Scientist: The target is a polymerase nucleotidyl transferase domain-containing protein: MWYNAHMVPTLEEISEKVRPVFEKYGVTRARIFGSYARGEARPDSDVDILVSPPPSMGLFEYMDLHEQLEHELGRPVDVVSEGSINKYFRPYIMLDLKLLYEK

The starting binder is a nanobody: EVQLLESGGGLVQPGGSLRLSCAASGRTSRIHLLAWFRQAPGKERELVSEIFDSVRINYADSVKGRFTISRDNSKNTLYLQMNSLKPEDTAVYYCNAVRLTFFGDLDYWGQGTLVTVSS

A model of the two together, with the target as the first chain:
Amino acid sequence: MWYNAHMVPTLEEISEKVRPVFEKYGVTRARIFGSYARGEARPDSDVDILVSPPPSMGLFEYMDLHEQLEHELGRPVDVVSEGSINKYFRPYIMLDLKLLYEK
Amino acid sequence: EVQLLESGGGLVQPGGSLRLSCAASGRTSRIHLLAWFRQAPGKERELVSEIFDSVRINYADSVKGRFTISRDNSKNTLYLQMNSLKPEDTAVYYCNAVRLTFFGDLDYWGQGTLVTVSS
């Protein structure tokens, strides 16, 4: 939908759209960070999501997950694995986190 | 691909000031952390200051109150204003940008700009 890409969705709307995708790919928890989490998002803002993926998720599963999330949300999505964040970044990201999905 | 180019280094007397710039070009989207590091002769590279998402700032204890980091997103440029410079601030100063990815992070580094504080 063209008009969905011109509006800033609420976190509740994002959560509803991403739930079936996260269930399909075995993600156990997803949290949002960045401008959406801080209430500073604009219509052209990326959706920054921190996920806890299953241990078996490799490149192809990641690419499928990423593509499906962008399809459902109609906008660019940045997906970061919680296990891949080094401890240097973790304090900064943790300050903004809000829950999107939990199994 | 991200390219970083530092400028603004030079020779200055103790108590003086310099402003360093770091121009970023290429794929600069999704860079959440920008930083200044420095390396003095014979020492390890150390963090000077960093800025996360243009909102969260940290400084090394040795530079607090004297140095100010800032970012101009319209110019894709990171700055370091250095006041009350001391001989121990003499170092090559490096710009660092970090992109977060699903599989880890990617670091980008400039080539450095020399700051010399000497009488």

Where do they meet?

Colleague: The nanobody's CDR1 loop lies by the target's acidic D46 and D78, and CDR2 meets helical residues including R38, Y92 and D96. CDR3 reaches from target F89 to the largely hydrophobic surface around M57, Y62 and V79. Numbering is sequential along each chain and follows no antibody scheme. All structures and outcomes here are computed predictions, untested by experiment.

Scientist: The first trial combines F to T at position 52 with F to S at position 102. How does the binder compare with the starting one?

Colleague: It is predicted to bind far worse. Binder F52 originally rests against target F89, Y92 and I93, while binder F102 nestles among target P53, M57, Y62, V79, V80 and S81. The mutant cannot be placed reliably. Trading aromatic rings for small polar groups probably costs hydrophobic packing, but this trial cannot divide the blame.

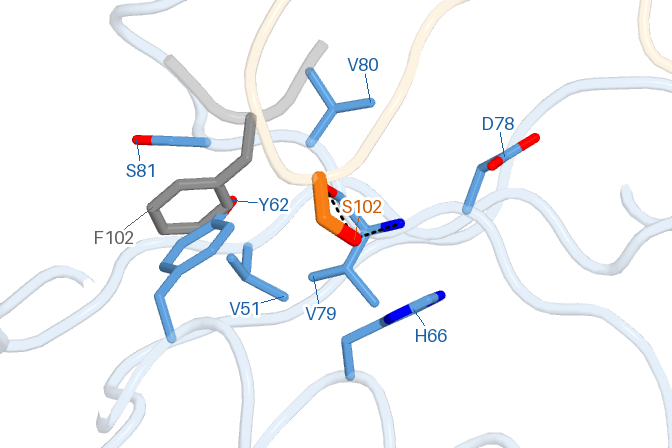
F to S at position 102, with the old side chain gray, the new one orange and target residues, including Y62, V79 and V80, blue. Each close-up shows one of several predicted models, with close polar atoms joined by dashes; the discussion ignores those that don't recur across predictions.

Scientist: Does F to R at position 103 improve or worsen binding?

Colleague: It worsens predicted binding. The phenylalanine lies against target G58, L59 and Y62, and no dependable structure emerges with arginine. A charged group presumably suits this nonpolar patch poorly.

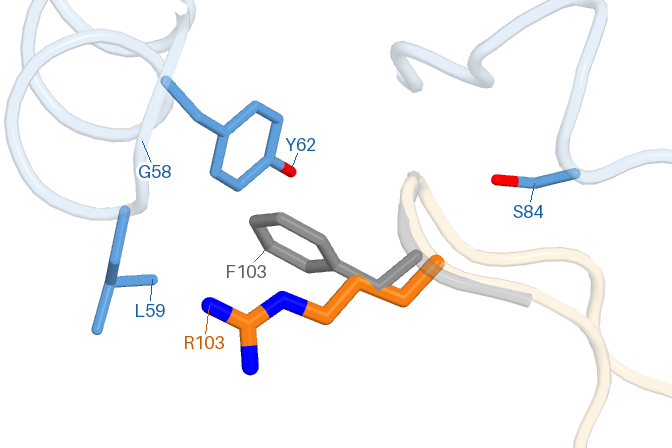
F to R at position 103, with target G58, L59, Y62 and S84.

Scientist: Would F to W at position 102 hurt how the binder sticks?

Colleague: Yes, it's predicted to hurt. Tryptophan is still aromatic, but its double ring may be too bulky for the space among target M57, Y62 and V79. That is an inference, since the mutant's placement is uncertain.

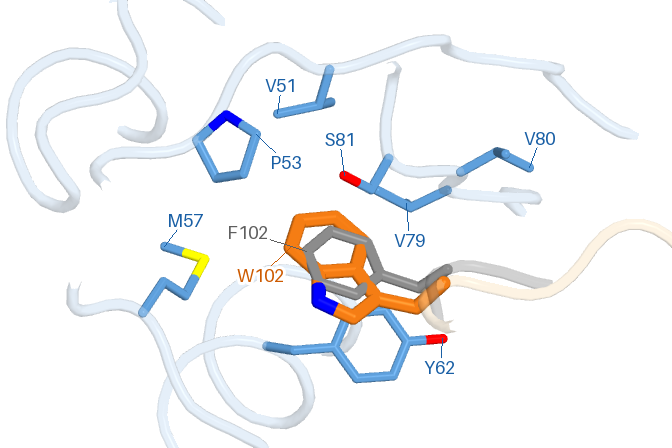
F to W at position 102, among target P53, M57, Y62 and V79.

Scientist: Following Y in place of F, that is F to Y at position 102, how does binding compare with the parent sequence?

Colleague: It is predicted to be comparable. Tyrosine keeps the contacts with target M57, Y62, V79 and S81 and the backbone hydrogen bond to S84, while exchanging P53 and V80 for V51. Binder V55 also gains contact with target R38. The site seems to tolerate the hydroxyl without rewarding it. Only improvements are carried forward, so the starting design remains the parent sequence.

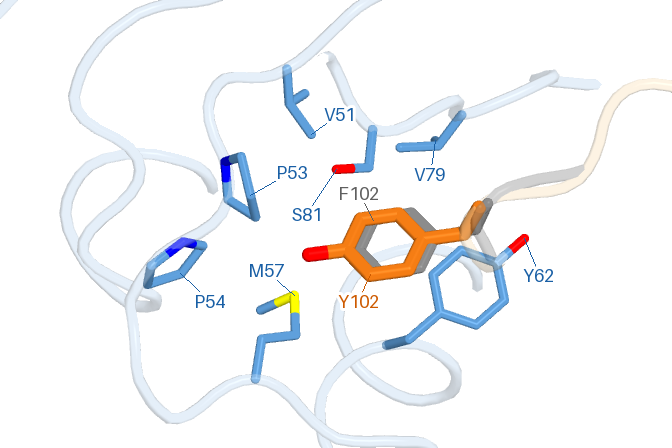
F to Y at position 102, among target V51, M57, Y62 and V79.

Scientist: Can you tell me whether R to H at position 30 improves or worsens binding?

Colleague: Neither; the prediction looks neutral. Arginine forms salt bridges with target D46 and D78. Histidine touches both and hydrogen-bonds to D46, and binder V55 meets target R38. A full positive charge appears dispensable here.

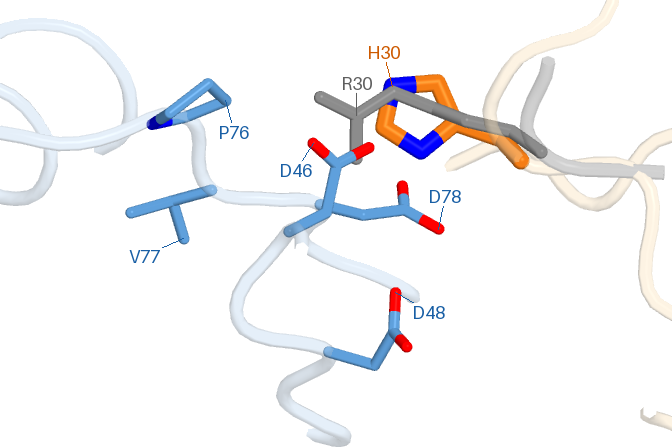
R to H at position 30, beside target D46, D48 and D78.

Scientist: Would D to E at position 105 hurt?

Colleague: No, no real effect is expected. Aspartate hydrogen-bonds to target N86 and leans on F89, whereas the longer glutamate only grazes S84, I85 and N86. This suggests that aspartate's contacts bring little net benefit.

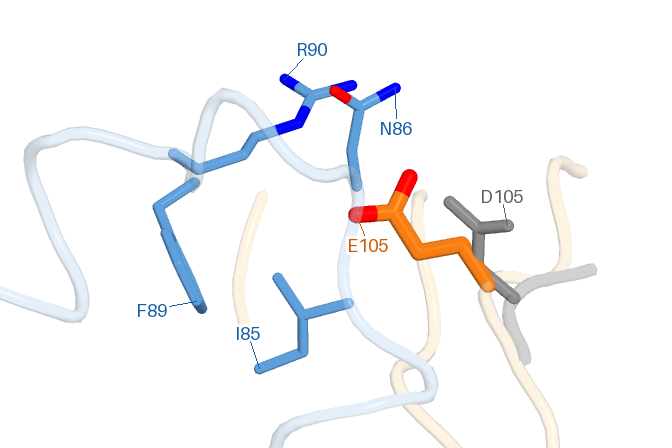
D to E at position 105, near target I85, N86 and F89.

Scientist: After H to D at position 32, how does the binder compare?

Colleague: Its computed binding is about the same. Histidine just brushes target F33, D48 and D78. The new aspartate and binder D53 both sit near the similarly negative target D48, and binder D105 loses its hydrogen bond to target N86. New packing of binder L100 against target I93 may offset those costs.

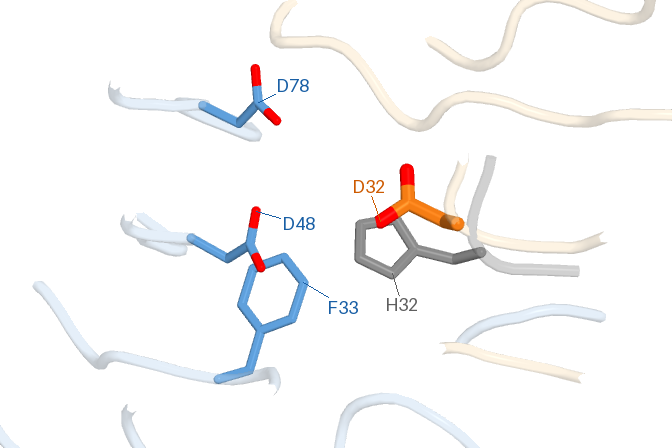
H to D at position 32, with target F33, D48 and D78.

Scientist: Does F to L at position 52, together with F to L at position 103, improve or worsen binding?

Colleague: It greatly worsens predicted binding. The rings at 52 and 103 normally cover the patches around target Y92 and Y62 respectively, and the mutant has no trustworthy bound arrangement. Leucine is hydrophobic too, so ring shape or size probably matters at one or both positions.

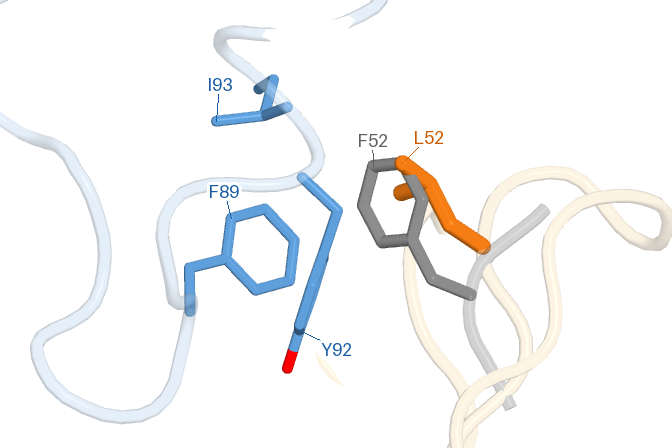
F to L at position 52, with target F89, Y92 and I93.

Scientist: Would V to I at position 98 weaken the binder's hold?

Colleague: No, it is predicted to make little difference. Both side chains touch target F89, so the extra carbon finds no new partner, although binder V55 picks up target R38.

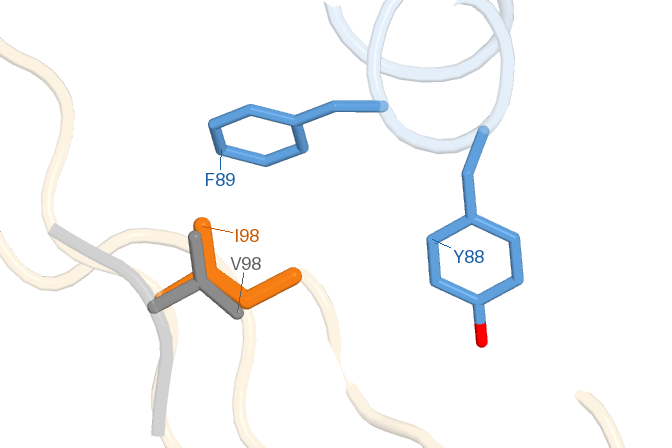
V to I at position 98, beside target Y88 and F89.

Scientist: And with V to F at position 98, how does binding compare?

Colleague: It is modelled as comparable. The ring keeps target F89 and reaches Y88, while binder L33 and D105 add packing against target Y92 and N86 respectively. There seems to be room here, but more contact need not mean better predicted binding.

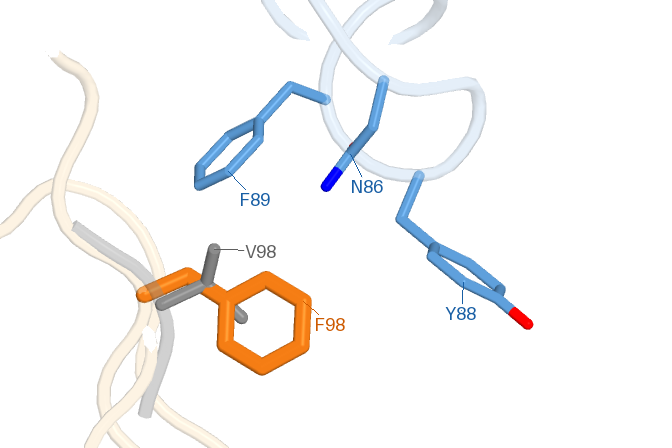
V to F at position 98, beside target N86, Y88 and F89.

Scientist: Does F to L at position 102 improve or worsen binding?

Colleague: It worsens it sharply in the prediction. No reliable structure shows what replaces the ring's contacts with target M57, Y62 and V79. Since tyrosine is tolerated and tryptophan is not, the site seems to prefer a single flat ring over hydrophobic bulk in general.

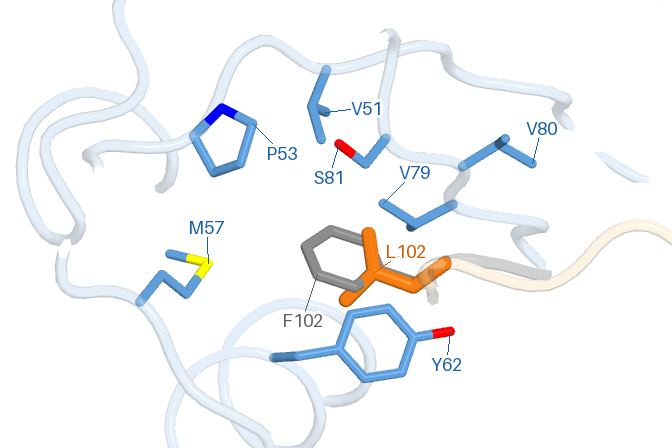
F to L at position 102, among target M57, Y62, V79 and V80.

Scientist: Would N to E at position 58 hurt?

Colleague: No, the expected effect is negligible. Asparagine hardly reaches target Y92, while the longer glutamate settles against it, and binder V55 contacts target R38. These additions apparently count for little.

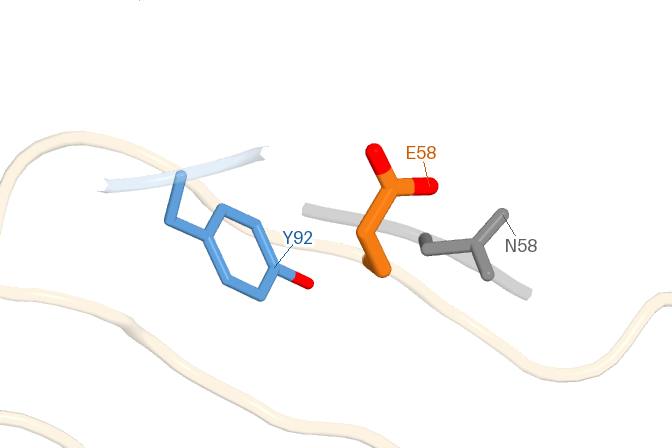
N to E at position 58, next to target Y92.

Scientist: Following F to T at position 102, how does the binder compare with the parent sequence?

Colleague: It is predicted to bind worse, and its position on the target is unresolved. Small, polar threonine probably cannot reproduce the ring's packing around target M57 and Y62. The contacts don't explain why it costs less than leucine.

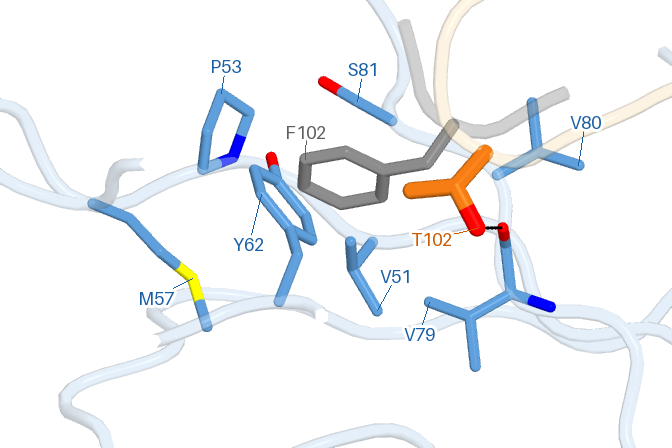
F to T at position 102, among target M57, Y62, V79 and S81.

Scientist: Can you tell me whether R to Y at position 56 improves or worsens binding?

Colleague: It improves predicted binding, and this mutant becomes the parent sequence. Arginine lies along target Y92 and L95 and forms a salt bridge with D96. Tyrosine keeps that packing, extends it to target R38 and D96, and hydrogen-bonds to D96. Binder V55 and D105 also gain packing against target R38 and N86 respectively. The ring plausibly covers this helical surface better, while still partnering D96 and removing a positive charge near R38.

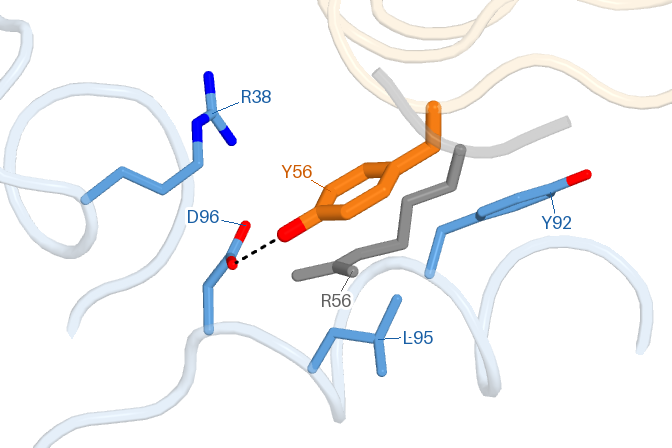
R to Y at position 56, with target R38, Y92, L95 and D96.

Scientist: Would R to S at position 30, combined with D to P at position 105, hurt?

Colleague: No, the pair is predicted to help, and both mutations are carried forward. In the parent sequence, binder R30 forms salt bridges with target D46 and E70, hydrogen-bonds to the V77 backbone and touches D78. Serine simply hydrogen-bonds to D78. At 105, proline gives up target N86 but stays against F89. Proline may stiffen CDR3, and serine has less flexibility to lose than arginine, but neither can be credited separately.

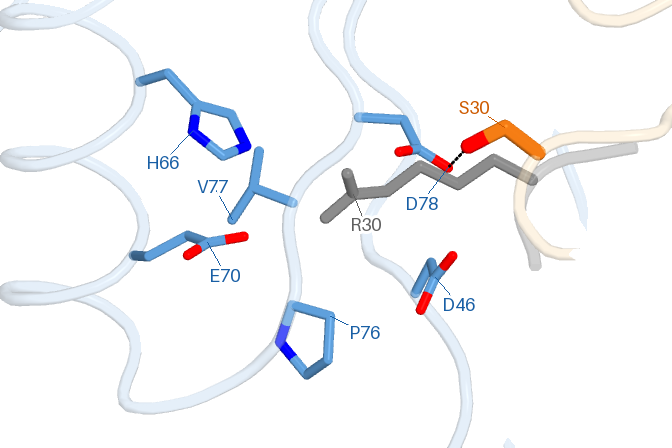
R to S at position 30, near target D46, E70, V77 and D78.

Scientist: After T to I at position 28, how does the binder compare with that new parent sequence?

Colleague: It is predicted to bind better, so the mutation is kept. Neither residue makes lasting contact with the target. Elsewhere, binder T101 gains a backbone hydrogen bond to target S84, while binder D53 loses packing against target R38 and sits near the target's negative D48 and D96. The effect may be indirect; these mixed changes don't clearly explain it.

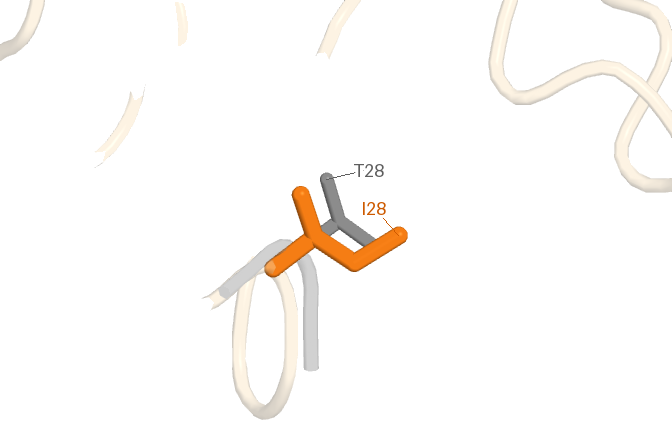
T to I at position 28, with no target residue close enough to draw.

Scientist: Does F to L at position 52, on its own, improve or worsen binding?

Colleague: It worsens predicted binding by a large margin. In the current parent sequence the phenylalanine rests on target Y92, and leucine does too. However, binder E50 loses its packing against Y92, and binder P105 loses target F89. The ring may help seat the surrounding interface in a way leucine cannot.

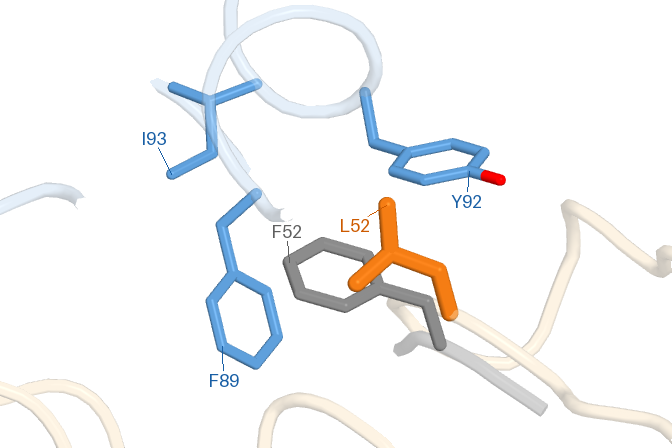
F to L at position 52, beside target F89, Y92 and I93.

Scientist: Would D to E at position 53 hurt?

Colleague: Yes, it's expected to hurt. Both acids form a salt bridge with target R38 and lie near the like charges of D48 and D96, so the contacts leave the loss unexplained.

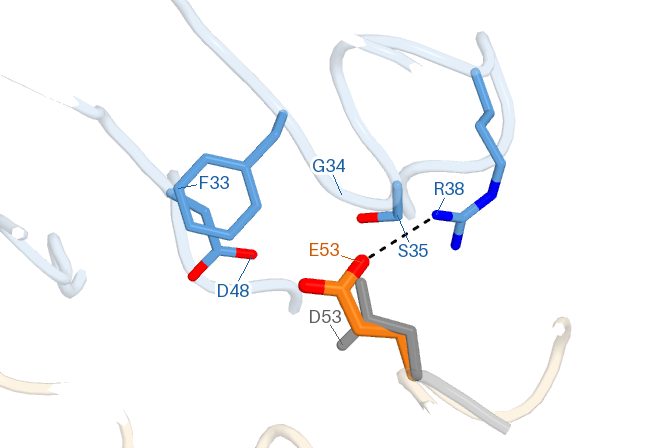
D to E at position 53, near target F33, R38 and D48.

Scientist: Which design is best overall?

Colleague: The one carrying T to I at position 28, R to S at position 30, R to Y at position 56 and D to P at position 105. It is predicted to bind far better than the starting design, with moderate confidence in the modelled interface. Its sequence is: EVQLLESGGGLVQPGGSLRLSCAASGRISSIHLLAWFRQAPGKERELVSEIFDSVYINYADSVKGRFTISRDNSKNTLYLQMNSLKPEDTAVYYCNAVRLTFFGPLDYWGQGTLVTVSS

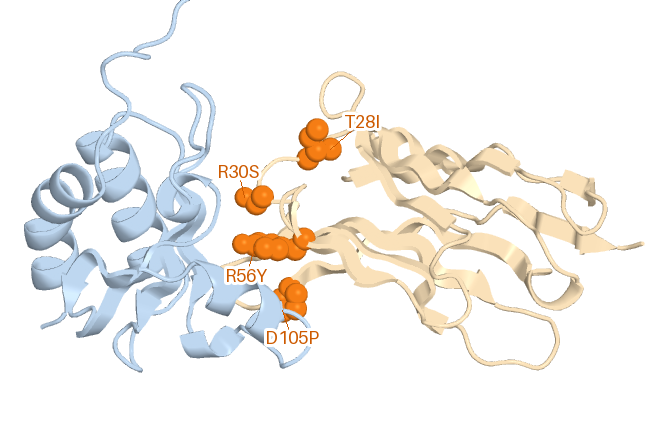
The whole final complex, with the target pale blue, the binder pale orange and the side chains that differ from the start as orange spheres.

Scientist: What does this target want from a binder?

Colleague: The predictions favor aromatic side chains in CDR2 and CDR3. They prefer phenylalanine or tyrosine at binder position 102, among target M57, Y62 and V79, and phenylalanine at 103, against target L59 and Y62. Around target Y92 they favor phenylalanine at 52 and tyrosine at 56, which also hydrogen-bonds to target D96.

They also favor serine at 30 together with proline at 105, isoleucine at 28, and aspartate over glutamate at 53, opposite target R38. Binder positions 32, 58 and 98 tolerate the mutations tried without benefit. The changes to avoid are leucine at 52 or 102, tryptophan or threonine at 102, and arginine at 103. Even a conservative-looking replacement for one of these rings can carry a large predicted cost.